Biochemist: The surface this binder covers is a loop-rich patch and a neighbouring helix on an Activator of Hsp90 ATPase homologue 1/2-like C-terminal domain-containing protein from Planctomycetia.

The target sequence is: MNSSEVSPARCIQFDVAIPIEAPPERVWQALTLETNAWWLAEFRMVSADSTVTFDLSPGGQGLIETSLDGSFLQWYAVQAYFPQSKKIYLAGYLAADYGGPSTNLLILSVVVTDHGSELQLVDSHHGSVDEKTIASIQEGWQQLFGDGLKRYVEGLC

The starting minibinder, 77 residues long, is: SPDEDRLELSEFFAALFEMRDVFRELYKALRAAEEAGDEEGVERAERRLERLSQLHRELHEQQDREVVAAFFAFLGQ

Structural biologist: The binder meets that surface with two helices. Every structure and outcome here comes from computation, with no experiment to confirm it.

Biochemist: Does Arg57Met/His60Phe make the binder stick better?

Structural biologist: No, predicted binding stays roughly where it was, so neither replacement is kept. On the binder's second helix, Met57 gives up arginine's salt bridge to target Asp49. Phe60 loses histidine's hydrogen bond to the target's Arg44 backbone, but adds Val46 to its packing against Met45, Ser47 and Ala48. Extra packing may offset the polar losses.

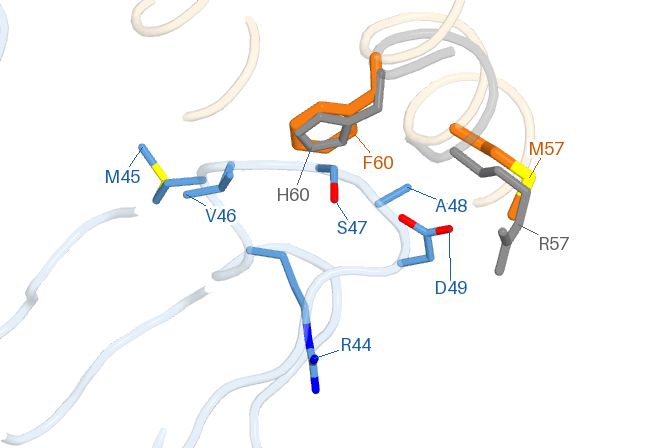
Arg57Met/His60Phe beside target Arg44 to Asp49, with old side chains gray, new ones orange and target residues blue. Here and below, any dashes link polar atoms that lie close in one sampled model; some don't hold up in repeat predictions, and the text doesn't count them.

Biochemist: What would you anticipate from Arg24Leu?

Structural biologist: A steep predicted decline. Arg24, on the binder's first helix, forms a salt bridge with target Glu139 and a hydrogen bond with Gln143. Leucine can make neither, which may be why the model finds no reliable placement for the binder.

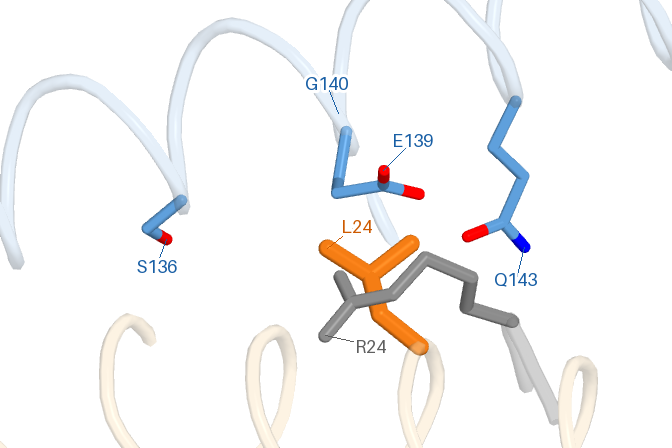
Arg24Leu with target Ser136, Glu139 and Gln143.

Biochemist: Does Arg20Ala bind better or worse than the best design so far?

Structural biologist: Far worse, by prediction, and the binding mode becomes uncertain. Binder Arg20 lies against target Glu42 and Phe43 while its backbone hydrogen-bonds to Gln143. Alanine retains the backbone, so the missing long side chain is the likely cause.

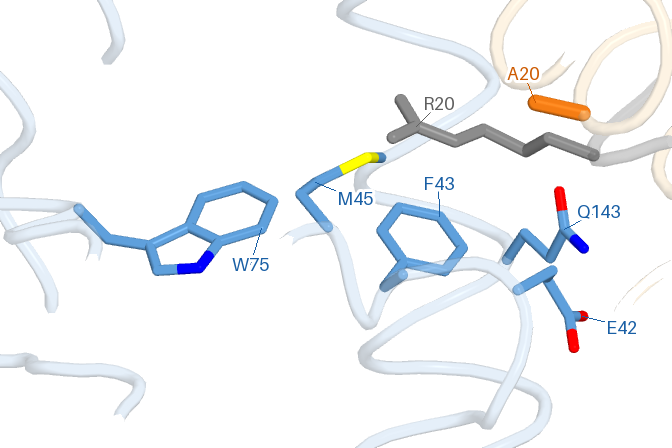
Arg20Ala with target Glu42, Phe43 and Gln143.

Biochemist: Does Phe23Arg/Glu34Asp improve binding?

Structural biologist: No, it is predicted to make binding much worse, leaving no trustworthy complex. Binder Phe23 rests against target Glu42, and Glu34 pairs with target Arg151. Arginine removes the ring and aspartate shortens the acid's reach; either could be responsible.

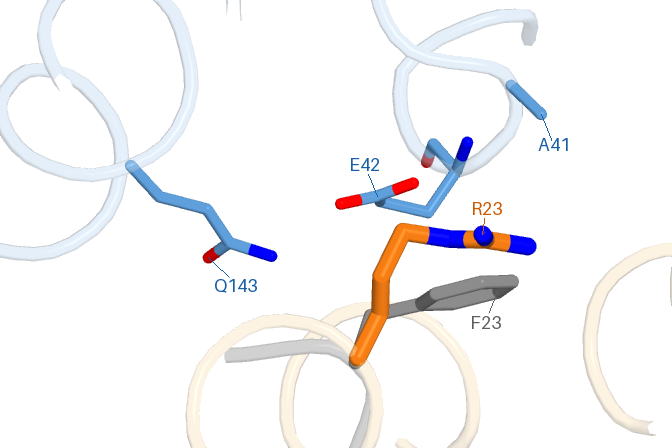
Phe23Arg, laid onto the earlier design's pose, with target Ala41, Glu42 and Gln143.

Biochemist: Suppose His56Trp is introduced. What happens?

Structural biologist: Predicted binding improves greatly, making this the best design so far. On the binder's second helix, His56 hydrogen-bonds to the backbone of target Ala41 and touches Glu42. Tryptophan keeps both interactions and also packs against Ala41 and Ala48. Its larger ring probably covers more of the loop while still offering an NH donor.

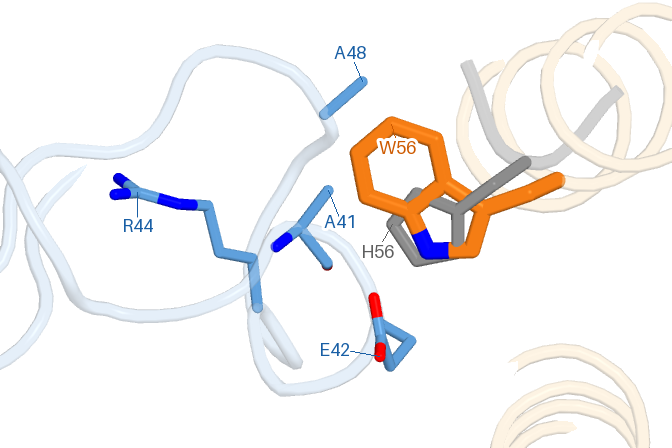
His56Trp with target Ala41, Glu42 and Ala48.

Biochemist: How does Trp56Ile affect the bound state?

Structural biologist: The modelled bound state is strongly destabilised, with no dependable pose, so Trp56 stays. Isoleucine has neither a side-chain donor for target Ala41 nor a flat ring to lay against the loop. Hydrophobicity alone seems insufficient here.

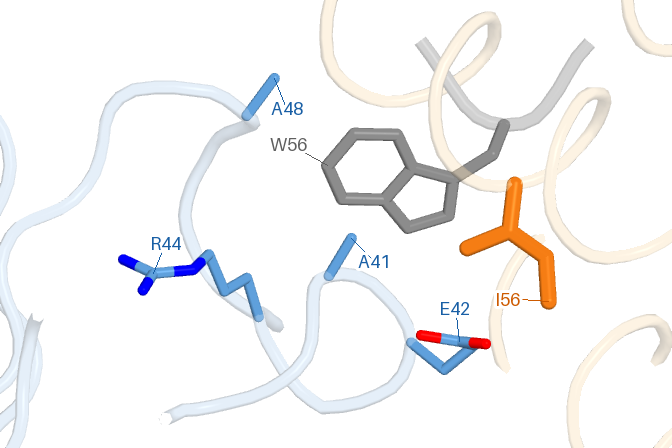
Trp56Ile with target Ala41, Glu42 and Ala48.

Biochemist: Would Arg20Tyr help the binder hold on?

Structural biologist: No, predicted binding is much worse, and the binder is no longer placed with confidence. Tyrosine is large, but rigid and uncharged. The site by target Glu42 and Phe43 apparently needs more than bulk.

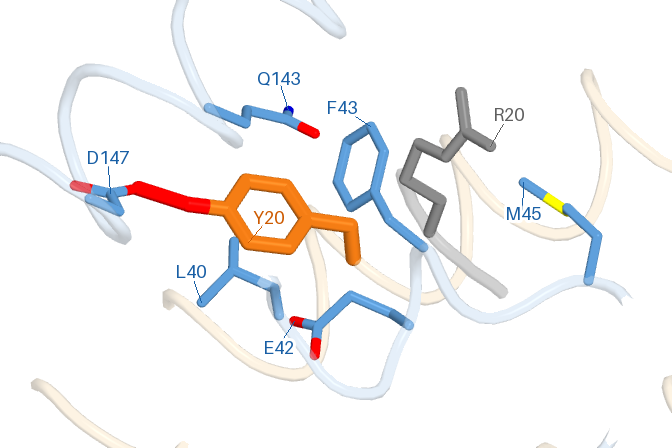
Arg20Tyr with target Glu42, Phe43 and Gln143.

Biochemist: What do you expect from Leu16Lys?

Structural biologist: A large decline in predicted binding. Leu16, on the binder's first helix, sits against target Met45. Lysine would bring a charge into that nonpolar contact, which may explain why no convincing complex emerges.

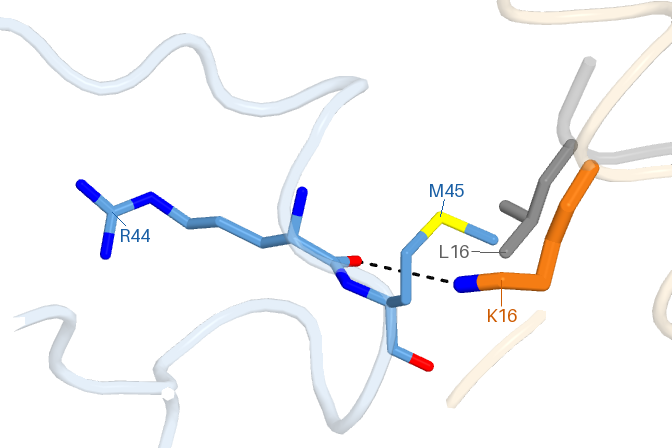
Leu16Lys with target Arg44 and Met45.

Biochemist: If I order Phe23Met, should it bind better or worse?

Structural biologist: Much worse, the prediction says, with the pose left unresolved. Methionine is still hydrophobic, so the flat ring of binder Phe23 probably matters, whether against target Glu42 or in supporting the binder's own fold.

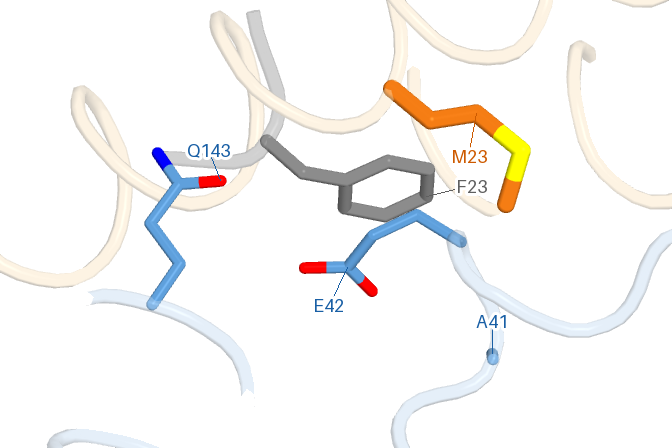
Phe23Met with target Ala41, Glu42 and Gln143.

Biochemist: Is Phe17Lys/Arg20Lys/Arg24Val an improvement?

Structural biologist: No, predicted binding falls sharply and no credible arrangement remains. Binder Phe17 packs against target Met45 and Tyr98, a nonpolar setting for lysine. Lys20 keeps the charge but lacks arginine's guanidinium group, and Val24 cannot bond to target Glu139 or Gln143. The blame cannot be divided among them.

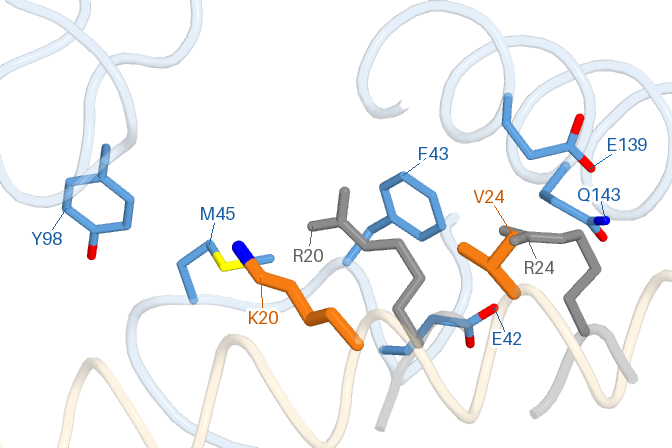
Arg20Lys and Arg24Val with target Glu42, Phe43, Glu139 and Gln143.

Biochemist: Suppose the binder carries Phe17Ile/Arg31Tyr. What follows?

Structural biologist: Predicted binding improves, and both replacements join the best design so far. Binder Arg31 pairs with target Asp147 but sits near the like charge of Arg151; tyrosine instead packs against Arg151 and hydrogen-bonds to it. Ile17 loses target Tyr98 and only grazes Met45, while binder Trp56 loses its Ala41 bond and Glu42 contact. Relief of repulsion could outweigh these losses, though neither replacement is tested alone.

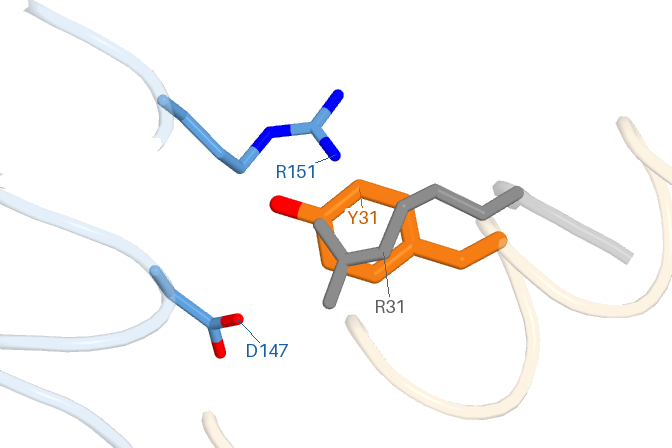
Arg31Tyr with target Asp147 and Arg151.

Biochemist: What does Tyr27Lys do to the bound state?

Structural biologist: It stabilises the modelled complex and is carried forward. At this stage binder Tyr27 only brushes target Glu42, whereas lysine forms salt bridges with both Glu42 and Asp147. A flexible cation seems well suited to the gap between these acids. Binder Tyr31 also gains packing and a hydrogen bond with Asp147.

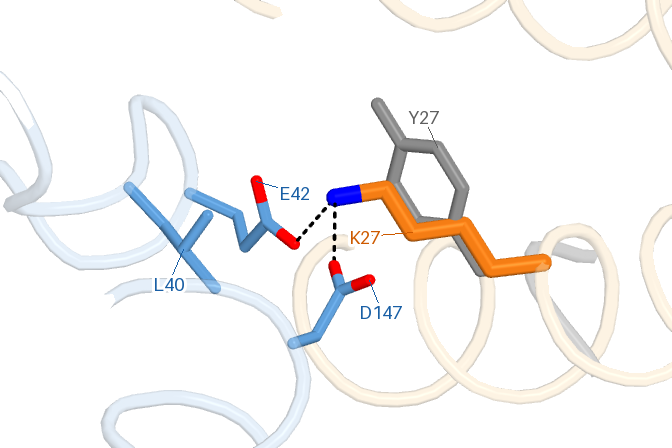
Tyr27Lys with target Leu40, Glu42 and Asp147.

Biochemist: Does Asp21Pro/Glu46Arg/Glu61Asp make it stick better?

Structural biologist: Yes, predicted binding improves, and all three are kept. Binder Pro21 just reaches target Gln143, while positions 46 and 61 make no lasting contact before or after. Elsewhere, binder Phe13 and Ile17 settle against target Met45 and Arg20 gains a hydrogen bond to the Glu42 backbone, though Tyr31 loses its Asp147 packing. Proline might reshape the first helix, or reduced negative charge might help, but the contacts single out no cause.

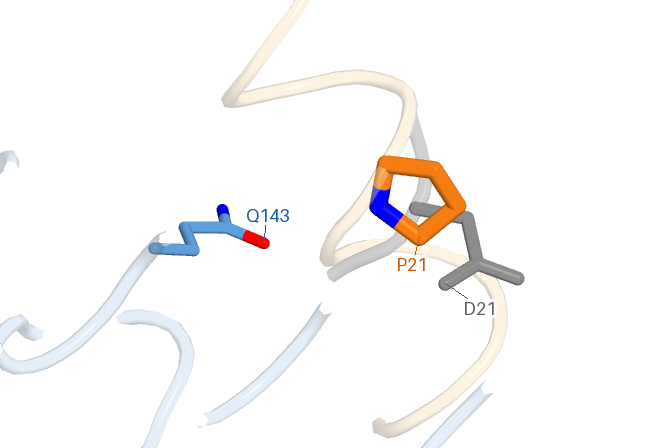
Asp21Pro with target Gln143.

Biochemist: What outcome would you anticipate for Glu40Ala/Trp56His?

Structural biologist: Essentially no predicted change, so the best design so far stands. Binder position 40 stays clear of the target. Trp56 has by now regained its bond to the target's Ala41 backbone, and histidine preserves it, trading packing on Ala41 and Ala48 for Glu42. Tryptophan's earlier advantage may depend on the surrounding design, or Ala40 may compensate.

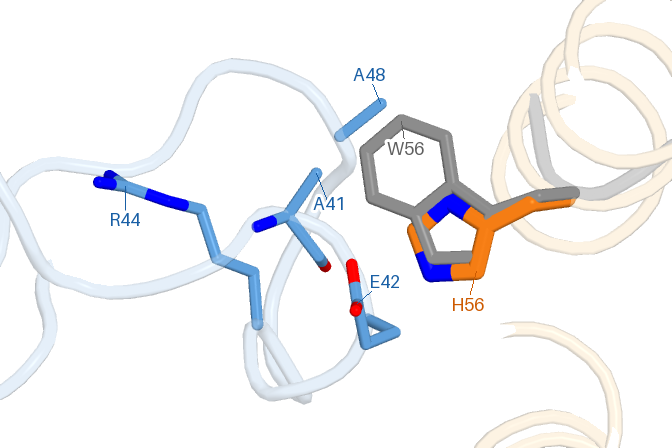
Trp56His with target Ala41, Glu42 and Ala48.

Biochemist: Is Glu8Thr a better or worse binder to order?

Structural biologist: Neither; it is predicted to bind about the same and is not kept. Binder position 8 lies in a loop, with no steady target contact either way. Binder Arg24 gains a salt bridge to target Asp147 and loses its Gln143 hydrogen bond, and Trp56 loses its bond to Ala41, with no apparent net effect.

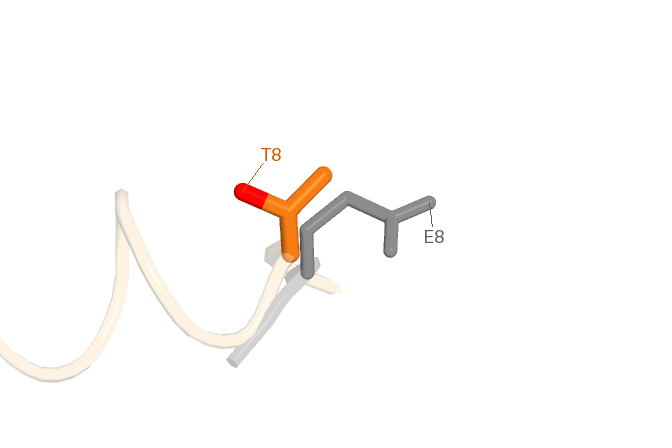
Glu8Thr, with no target residue close enough to be drawn.

Biochemist: Does Arg20Glu improve binding?

Structural biologist: No, predicted binding is worse, so Arg20 stays. Glutamate still touches target Phe43, but the Glu42 contacts and the backbone bond to Gln143 disappear, plausibly because an acid now faces an acid. Binder Ile17 also loses target Met45, and Arg24 and Tyr31 lose hydrogen bonds to Gln143 and Arg151 despite some new packing.

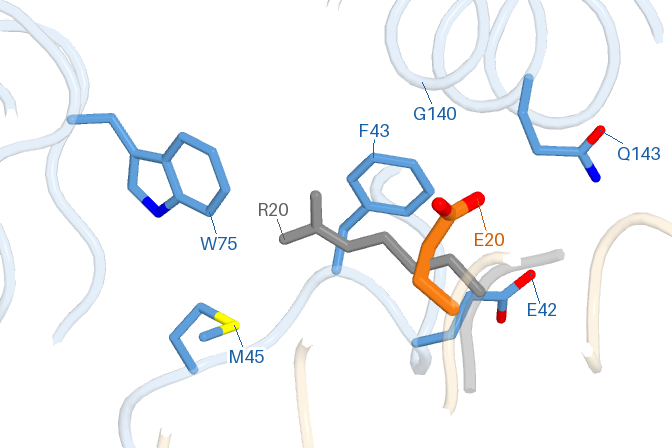
Arg20Glu with target Glu42, Phe43 and Gln143.

Biochemist: Which design comes out best overall?

Structural biologist: The one carrying Phe17Ile/Asp21Pro/Tyr27Lys/Arg31Tyr/Glu46Arg/His56Trp/Glu61Asp. It is predicted to bind far better than the start, with a confidently modelled interface.

Its sequence is: SPDEDRLELSEFFAALIEMRPVFRELKKALYAAEEAGDEEGVERARRRLERLSQLWRELHDQQDREVVAAFFAFLGQ

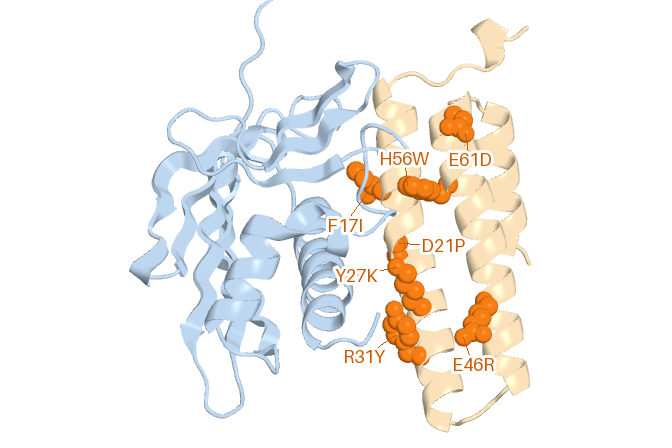
The whole final complex, with the target pale blue, the binder pale orange and side chains that differ from the start as orange spheres.

Biochemist: So what does this target want from a binder?

Structural biologist: The predictions favor positive side chains facing its acids: binder Arg20 at target Glu42 and Phe43, Arg24 at Glu139 and Gln143, and Lys27 between Glu42 and Asp147. Near target Arg151, neutral Tyr31 appears suitable, though it arrives alongside another replacement.

They also favor nonpolar cover for target Met45 from binder Phe13, Leu16 and Ile17, and the ring of Phe23 against Glu42. On the second helix, position 56 does best with a ring that can donate a hydrogen bond to the target's Ala41 backbone, tryptophan or, in some settings, histidine. Binder Arg57 and His60 extend the interface along that loop but tolerate joint replacement by methionine and phenylalanine.

The predictions argue against giving up Arg20, Arg24 or Phe23, placing lysine at position 16, or using isoleucine at position 56.